Biochemist: The target is a DUF1801 domain-containing protein from Burkholderiales, and its sequence is: MPATYAAIKRAVIDVVDDFASKDDVVDNYKPSGGKLYDAKTKLITLYINDPVLAMMPIRFNKALRKVAGSGWKNVGSLDLMKKKTIGDLIKLACSAAKVTVSAGEPT
The binder is a nanobody, numbered here, like the target, sequentially along its chain. It starts as: QVQLQESGGGLVQAGGSLRLSCTASGRTFGLYAYGWFRQAPGKEREFVATVAWDDDYTDYADSVKGRFTISRDNAKNTVYLQMNSLKPEDTAVYYCAALRLLPDSTRKVELYWGQGTQVTVSS

In silico complex, binder last:
């Protein structure tokens, strides 16, 4: 069965959560405080900046290949860098998995 | 918990080569992924190259592909950036970065930087 937007979104959010930092004891990070991750969530608020994104590809590709199957095209450091939101990552992953995003599916 | 020291920078003429080293102190070298970044005056810091945790995955910025090679020597706790066919546009301070995942804590990522080494490529 082809991959779905929902499966791609879940896998992206799981990878983001693996890389997201919170520091309850340092003023330079604000805890998520029960907030759910969504497409509008800015990666910098999770301390996921360009250096972190540049080092993410092997974990990103591994997680997304599990849900996208043999049609997945690996993304590289430059594909991930400069992304600003979780939605940007979902859009990239959908493109790499050849999954069409419908009008009601946020990215 | 890692300290990074870059070395190997200097002045070189266009077309020349340099090899940068990043030596990590401490016994946790293998727990980190490593990268090289650079920052020219008045510009944002930009990605140059990365090598993943304890495997051989590497990636490069388009501007350096085919000219630069990142590698790691786990026995020496050292990451290298071999820079060939240098151009004046490669002039920058080069920084080594180390990243570790801590998935069982509220701080899930450790990111450390070296102090930088200057590379100047004369035309």
């Amino acid at each position: 069965m082809p991959a779905t937007y929902a499966a791609i979104k879940r896998a992206v959010i799981d990878v983001v959560d693996d890389f997201a930092s919170k520091d309850d004891v340092v003023d330079n990070y604000k805890p998520s405080g029960g907030k759910l991750y969504d497409a509008k969530t800015k990666l910098i608020t999770l301390y996921i900046n360009d250096p972190v994104l540049a080092m993410m590809p092997i974990r990103f590709n591994k997680a997304l290949r599990k849900v996208a199957g043999s049609g997945w095209k690996n993304v590289g450091s430059l594909d991930l860098m400069k992304k600003k939101t979780i939605g940007d990552l979902i859009k990239l992953a959908c493109s790499a998995a050849k999954v069409t995003v419908s009008a009601g599916e946020p990215t | 918990q890692v300290q990074l020291q870059e070395s190997g920078g200097g002045l070189v003429q266009a077309g020349g080569s340099l090899r940068l080293s990043c030596t990590a102190s401490g016994r946790t070298f293998g727990l980190y992924a490593y990268g090289w970044f650079r920052q020219a005056p008045g510009k944002e810091r930009e990605f140059v190259a990365t090598v993943a945790w304890d495997d051989d995955y590497t990636d490069y910025a388009d501007s350096v592909k085919g000219r630069f090679t990142i590698s790691r020597d786990n026995a020496k706790n050292t990451v290298y950036l071999q820079m060939n066919s240098l151009k004046p546009e490669d002039t920058a301070v080069y920084y080594c970065a180390a990243l570790r995942l801590l998935p069982d804590s509220t701080r899930k990522v450790e990111l450390y930087w070296g102090q930088g080494t200057q590379v100047t490529v004369s035309s």
The structures and the binding effects we discuss are all computed estimates, and only experiments could confirm them. Take G35->Y + D55->G first. Do these changes make it a weaker binder of the target?

Structural biologist: Yes, much weaker, by prediction. In the starting design, G35 in CDR1 lies lightly against target M55, and D55 in CDR2 lightly against target I58. With both changes, the model no longer places either residue reliably. Tyrosine is far bulkier than glycine, so crowding at 35 is a plausible cause, but the pair can't be separated.

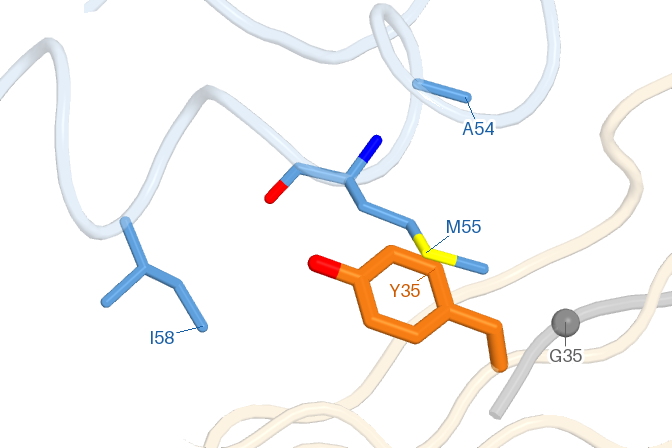
Close-up of G35->Y, with the old residue in gray, the new one in orange and target residues A54, M55 and I58 in blue. These views use one predicted model apiece and draw its polar contacts as dashes; the discussion ignores those that don't recur across predictions.

Biochemist: The working design is still the starting one, then. Is the D59->R + V109->T variant worse at binding the target?

Structural biologist: Yes, it is predicted to be much worse. D59, in CDR2, hydrogen-bonds to target S77, both to its backbone and to the residue itself, and rests against it. V109, in CDR3, is in contact with target F19. Neither replacement gets a dependable position. Arginine is larger than aspartate and opposite in charge, which may cost the S77 contacts; threonine is also more polar than valine beside F19.

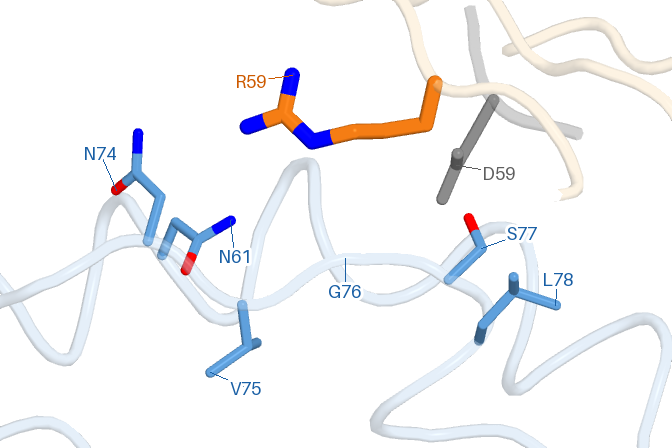
Close-up of D59->R, with target residues N61, N74, V75, G76, S77 and L78.

Biochemist: Next, two CDR3 positions, again in the starting design: L99->F + T106->F. Are they expected to be affinity-enhancing or affinity-reducing?

Structural biologist: Expected to be strongly reducing. L99 sits against target V52 and M55, while T106 touches target K22. Neither phenylalanine is placed reliably. One inference is that the larger ring fits poorly where L99 was, though the T106 change could share the blame.

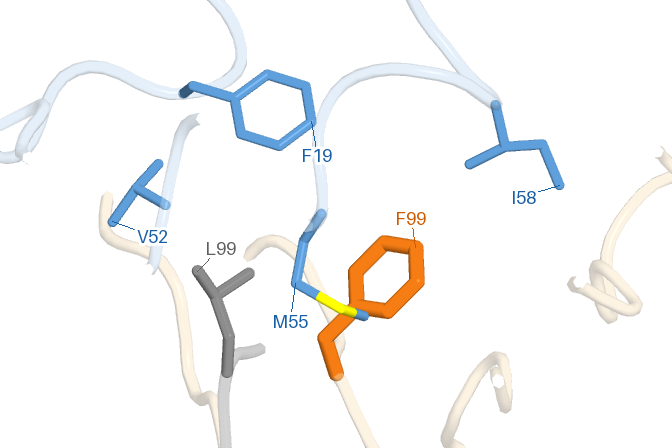
Close-up of L99->F, with target residues F19, V52, M55 and I58.

Biochemist: What about D59->F + K108->S? Is that variant better, worse or the same as the working design for binding the target?

Structural biologist: Worse, according to the prediction. F59 leaves S77 and makes contact with target P57 and G76 instead. A phenylalanine side chain can't hydrogen-bond, so the loss of D59's polar contacts probably matters. In CDR3, K108 only grazes target A20, and S108 gains a hydrogen bond to target D23. That new bond doesn't rescue the pair.

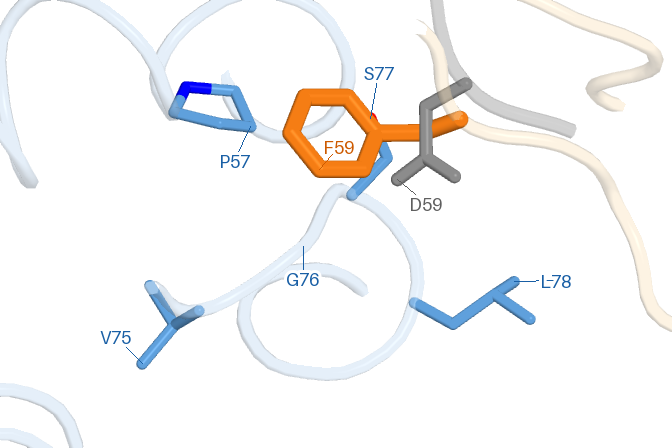
Close-up of D59->F, with target residues P57, V75, G76, S77 and L78.

Biochemist: Back to position 35, with a CDR2 neighbor: G35->K + A52->E. Does this hurt the binder's binding?

Structural biologist: Yes, the model expects a large loss. G35 has its light contact with M55, and A52 rests on I58, both on the target. Neither new side chain is modelled with any certainty. Both are much larger than what they replace, and both bring charge next to hydrophobic target residues, a likely but unproven cause.

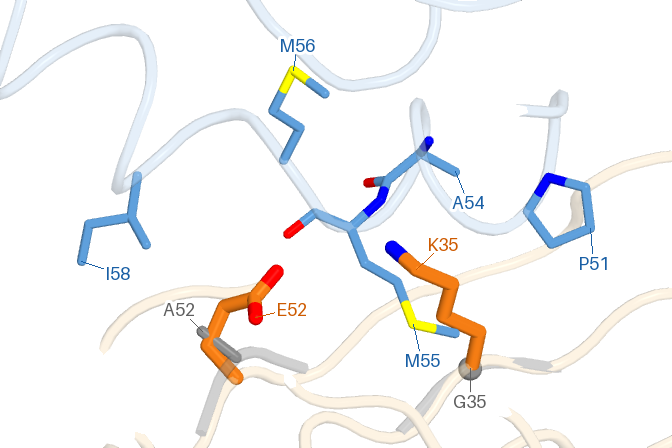
Close-up of G35->K and A52->E, the variant laid onto the earlier design's pose, with target residues P51, A54, M55, M56 and I58.

Biochemist: Now D59->E + L99->T. Is it correct to say that this variant outperforms the working design in binding the target?

Structural biologist: Incorrect; it is predicted to underperform. E59 keeps the negative charge, touches target G76 and S77, and hydrogen-bonds to the backbones of S77 and L78. T99 keeps M55 but loses V52. Elsewhere, the binder's D62 loses target L78 and its L101 loses target F19. Threonine's smaller, more polar side chain may explain the V52 loss, but the two changes came together.

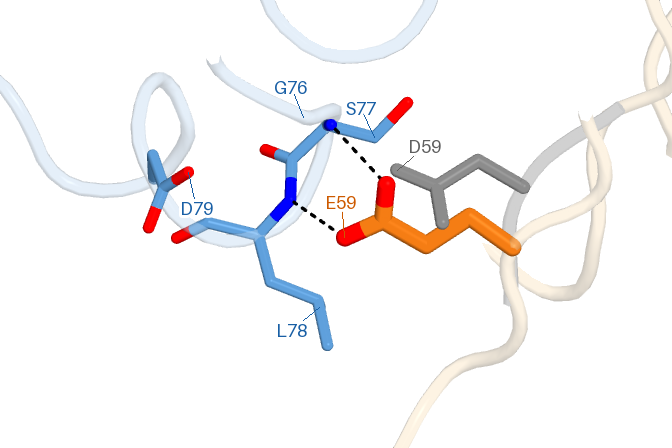
Close-up of D59->E, with target residues G76, S77, L78 and D79.

Biochemist: And L99->W + K108->N? Does that make the binder a weaker one?

Structural biologist: Yes, much weaker in the computed ranking. L99 starts against V52 and M55, and K108 starts with its slight contact at A20; after the changes, neither residue has a trustworthy position. Tryptophan is much bigger than leucine, so poor fit is a reasonable guess. Asparagine also gives up lysine's positive charge.

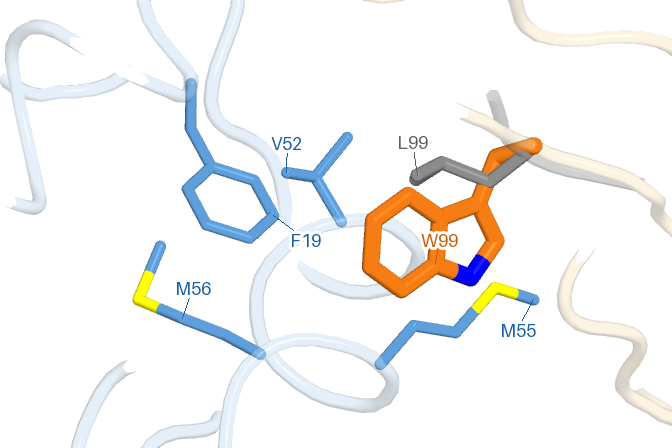
Close-up of L99->W, the variant laid onto the earlier design's pose, with target residues F19, V52, M55 and M56.

Biochemist: Staying in CDR3, is the T106->Y + L111->H variant worse at binding the target than the working design?

Structural biologist: Yes, it is worse, as modelled. Y106 swaps target K22 for target Y29. L111 lightly touches target N49, P51 and V52, and H111 keeps only N49. D59 also loses a hydrogen bond to S77, and D62 loses L78. Histidine is more polar than leucine, which may suit P51 and V52 less well.

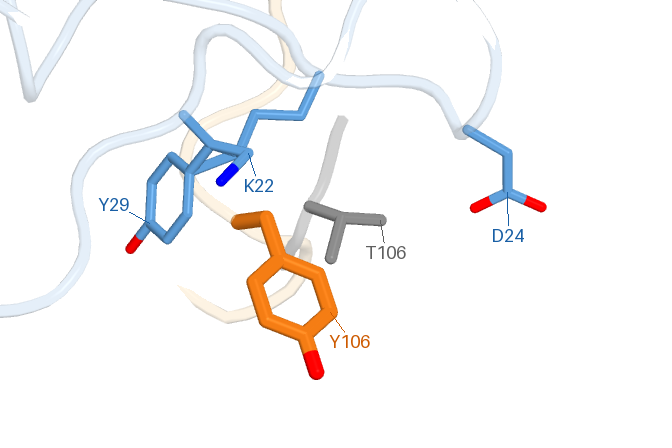
Close-up of T106->Y, with target residues K22, D24 and Y29.

Biochemist: Try L99->F again, this time with a CDR1 change: Y34->L + L99->F. Enhancing or reducing?

Structural biologist: Expected to be strongly reducing. L34 keeps the faint contact with M55 that Y34 had. F99 holds V52 and M55 and even adds F19, and L101 gains target D18. But W53 in CDR2 loses I58, and D59 loses its packing and a hydrogen bond at S77. The larger ring may disturb the fit elsewhere, though Y34->L can't be excluded.

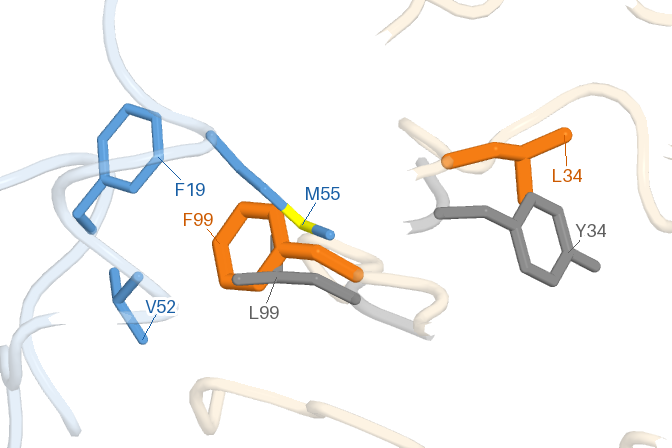
Close-up of Y34->L and L99->F, with target residues F19, V52 and M55.

Biochemist: Two CDR2 changes now, D55->E + D59->Y. Is the variant better, worse or the same?

Structural biologist: Worse, the prediction says. E55 moves from I58 to brief contact with target K62 and R65. Y59 trades S77 for P57 and G76, plus a hydrogen bond to target N61. W53 also loses I58. Tyrosine is much larger than aspartate and uncharged, which may be why it doesn't replace the S77 contacts.

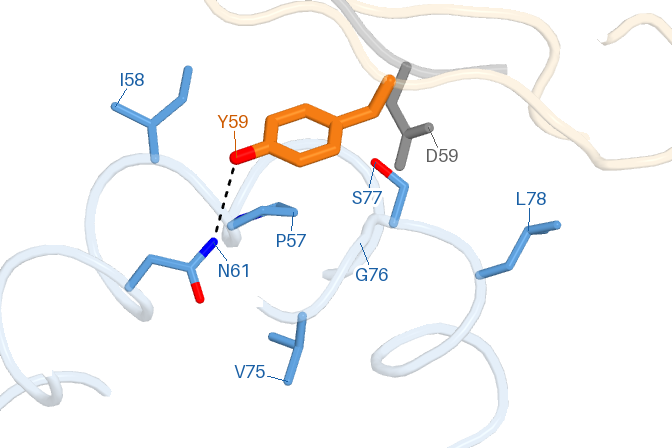
Close-up of D59->Y, with target residues P57, I58, N61, V75, G76, S77 and L78.

Biochemist: Does D59->R + L111->P hurt the binder's binding?

Structural biologist: Yes, the predicted loss is large. D59's bonds to S77 and L111's light contacts with N49, P51 and V52 are the starting point, and neither new residue can be placed with confidence. Arginine's size and reversed charge are again a likely problem, while proline could also restrict the loop's backbone.

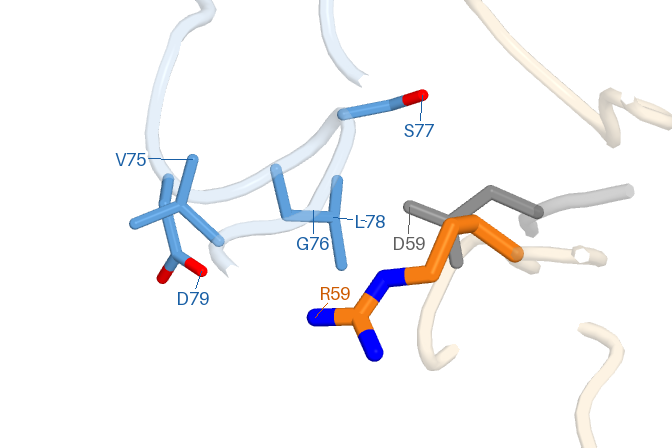
Close-up of D59->R, with target residues V75, G76, S77, L78 and D79.

Biochemist: Then D59->H + L101->T. Is it correct to say that this one outperforms the working design?

Structural biologist: Incorrect; it is predicted to fall short. H59 still touches S77, adds G76 and keeps a hydrogen bond to the S77 backbone, but not the other bond. T101 stays against F19. L99 gains F19 and V109 gains A20, while D62 loses L78. The contacts alone don't clearly explain the result.

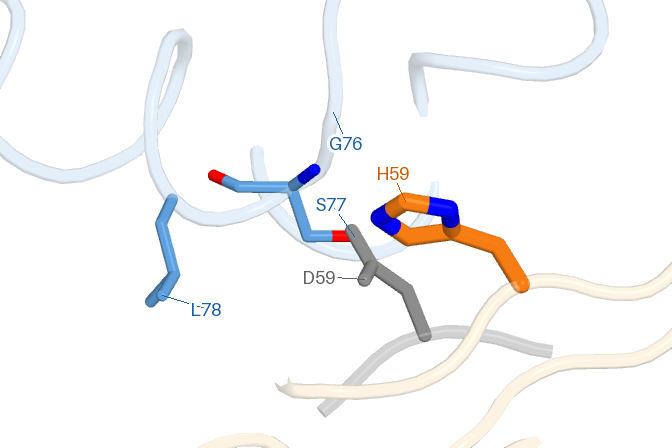
Close-up of D59->H, with target residues G76, S77 and L78.

Biochemist: What if D59->E is paired with R107->D? Is the binder weaker for it?

Structural biologist: Yes, weaker by prediction. E59 touches G76 and S77 but shows neither of D59's hydrogen bonds. In CDR3, R107 lies lightly against target S21 and K22, whereas D107 sits near target D23. Two negative charges repel, a probable penalty. L99 gains F19, which isn't enough to compensate.

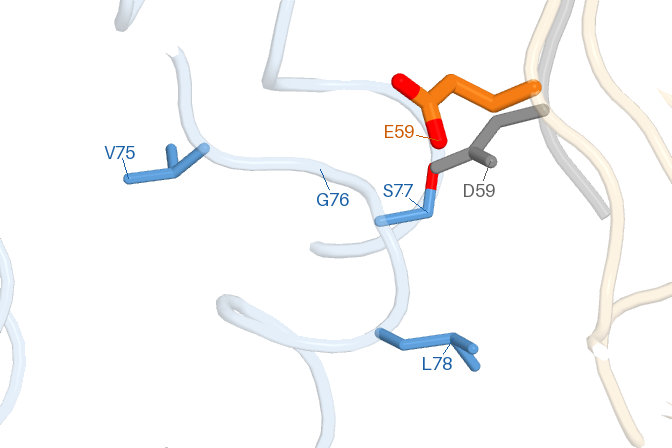
Close-up of D59->E, with target residues V75, G76, S77 and L78.

Biochemist: And D55->E + Y57->L, both in CDR2? Is this variant worse than the working design?

Structural biologist: Yes, it is predicted to be much worse. D55 brushes I58, and Y57 rests on P57 of the target. Neither replacement is positioned reliably. Leucine lacks tyrosine's aromatic ring and hydroxyl, so losing them may matter, but D55->E changed at the same time.

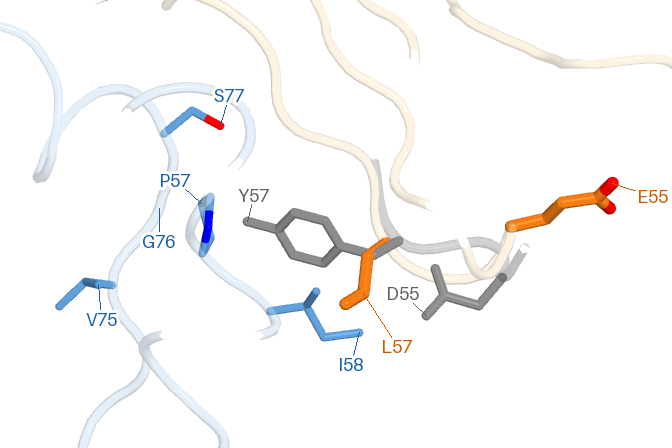
Close-up of D55->E and Y57->L, the variant laid onto the earlier design's pose, with target residues P57, I58, V75, G76 and S77.

Biochemist: Is L99->Y + T106->S expected to be affinity-enhancing or affinity-reducing?

Structural biologist: Expected to be strongly reducing. L99's contacts with V52 and M55 and T106's with K22 are no longer modelled with any assurance. Tyrosine is both larger and more polar than leucine, a poor match for a hydrophobic spot. Serine is a small change from threonine, but its share is unknown.

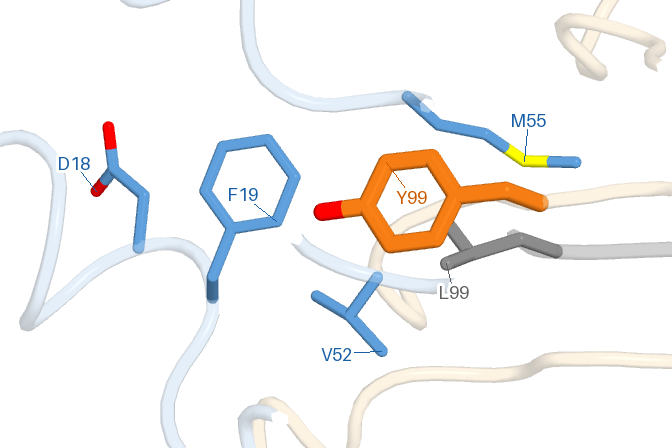
Close-up of L99->Y, with target residues D18, F19, V52 and M55.

Biochemist: Now D55->E + L101->M. Better, worse or the same?

Structural biologist: About the same, in the model's estimate. E55 rests on I58 and forms a salt bridge with K62, as opposite charges can. M101 keeps F19 and adds target R59, and L111 gains P51. Against that, D59 loses a hydrogen bond to S77. Gains and losses may simply offset each other. The working design stays as it was.

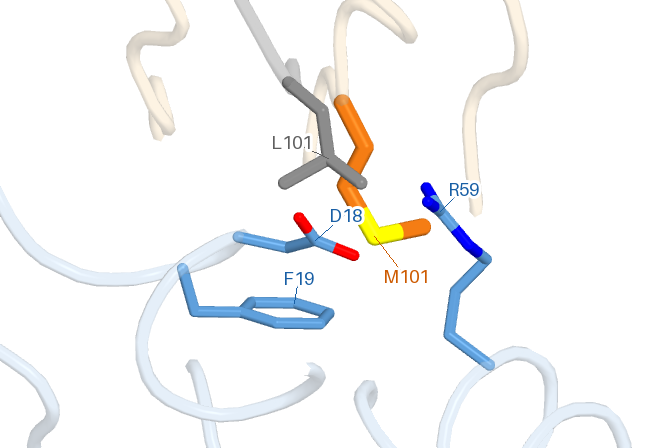
Close-up of L101->M, with target residues D18, F19 and R59.

Biochemist: Does A52->S + T106->R hurt binding?

Structural biologist: No, it is predicted to help. S52 stays on I58, as A52 did. R106 keeps K22, adds a backbone-to-backbone hydrogen bond with it, and forms a salt bridge with target D24. Arginine's positive charge suits that aspartate, a likely source of the gain, though A52->S isn't tested separately. Both changes are carried forward.

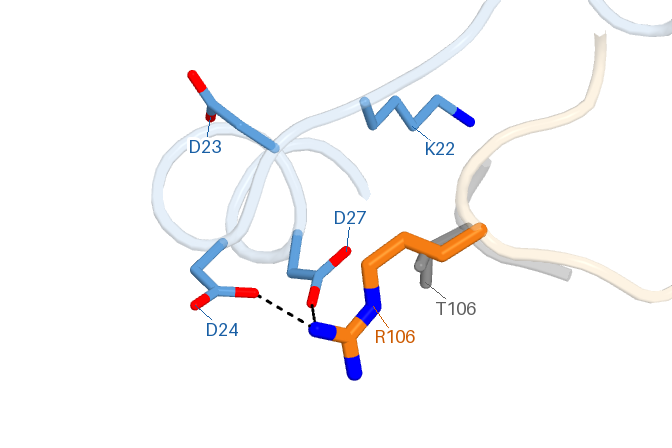
Close-up of T106->R, with target residues K22, D23, D24 and D27.

Biochemist: So the working design now has S52 and R106. Add T58->A + L101->F. Does this variant outperform it?

Structural biologist: Correct; it is predicted to outperform it. Position 58, in CDR2, has no lasting target contact before or after. F101 exchanges F19 for D18 and R59. In CDR1, Y32 gains F19 and a hydrogen bond to the R59 backbone, and A33 gains M55. W53 loses F19 and I58, and D59 loses a hydrogen bond to S77. The new CDR1 contacts may outweigh those losses. Both changes are kept.

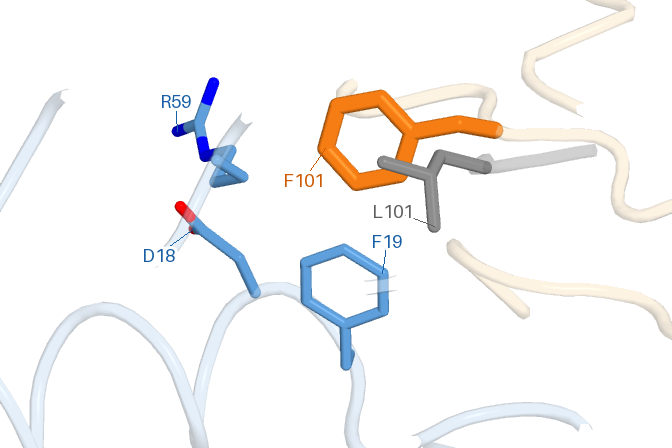
Close-up of L101->F, with target residues D18, F19 and R59.

Biochemist: On that updated design, does D55->E + P103->R make a weaker binder?

Structural biologist: Yes, much weaker, by prediction. D55 now rests on I58, and E55 loses that contact. P103, in CDR3, has no stable target contact, and neither does R103. Y32 loses both F19 and the R59 backbone, and A33 loses M55. R106 gains a backbone-to-backbone hydrogen bond with K22. Why the CDR1 contacts disappear isn't clear from the contacts, nor which change is responsible.

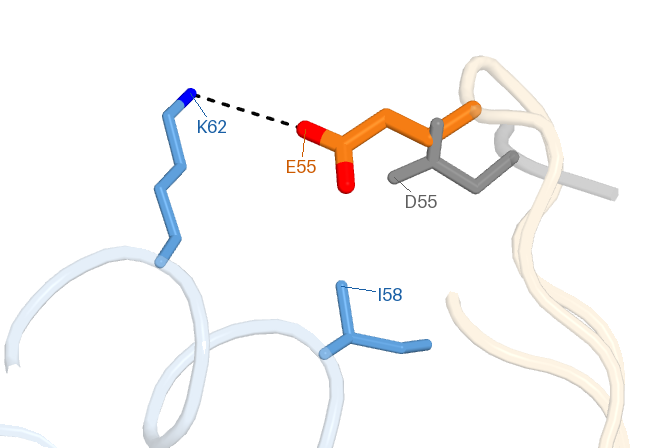
Close-up of D55->E, with target residues I58 and K62.

Biochemist: Which design ranks best overall?

Structural biologist: The one carrying A52->S, T106->R, T58->A and L101->F, predicted to be a far stronger binder than the start. Its sequence is: QVQLQESGGGLVQAGGSLRLSCTASGRTFGLYAYGWFRQAPGKEREFVATVSWDDDYADYADSVKGRFTISRDNAKNTVYLQMNSLKPEDTAVYYCAALRFLPDSRRKVELYWGQGTQVTVSS

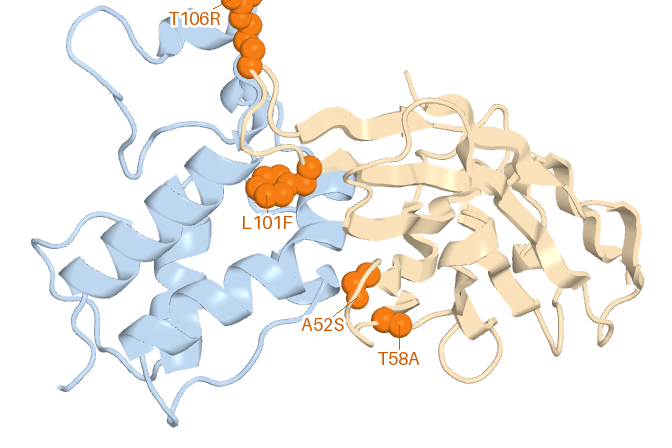
The whole final complex, with the target in pale blue, the binder in pale orange and the side chains that differ from the start as orange spheres.

Biochemist: What does this target want from a binder?

Structural biologist: The predictions favor a hydrophobic center with charged edges. At 99, they favor leucine against F19, V52 and M55: larger aromatics and threonine all rank lower, always alongside another change. F37, L111 and W113 meet P51, and F47 covers A54, S77, L78 and M81. Position 35 is best left as glycine, since both larger residues tried there rank far lower.

In CDR2, keep aspartate at 59, near S77. Every substitute ranks lower, even glutamate, though none was tested alone. Keep Y57, and treat D55->E with caution: it is neutral in one pairing and unfavorable in the others.

In CDR3, the target's D17, D18, D23 and D24 favor positive charge. In the final model R106, R107 and K108 all form salt bridges there, so avoid acids such as D107. Phenylalanine at 101 looks favorable, methionine roughly neutral. These are leads to test, because every change was made in a pair.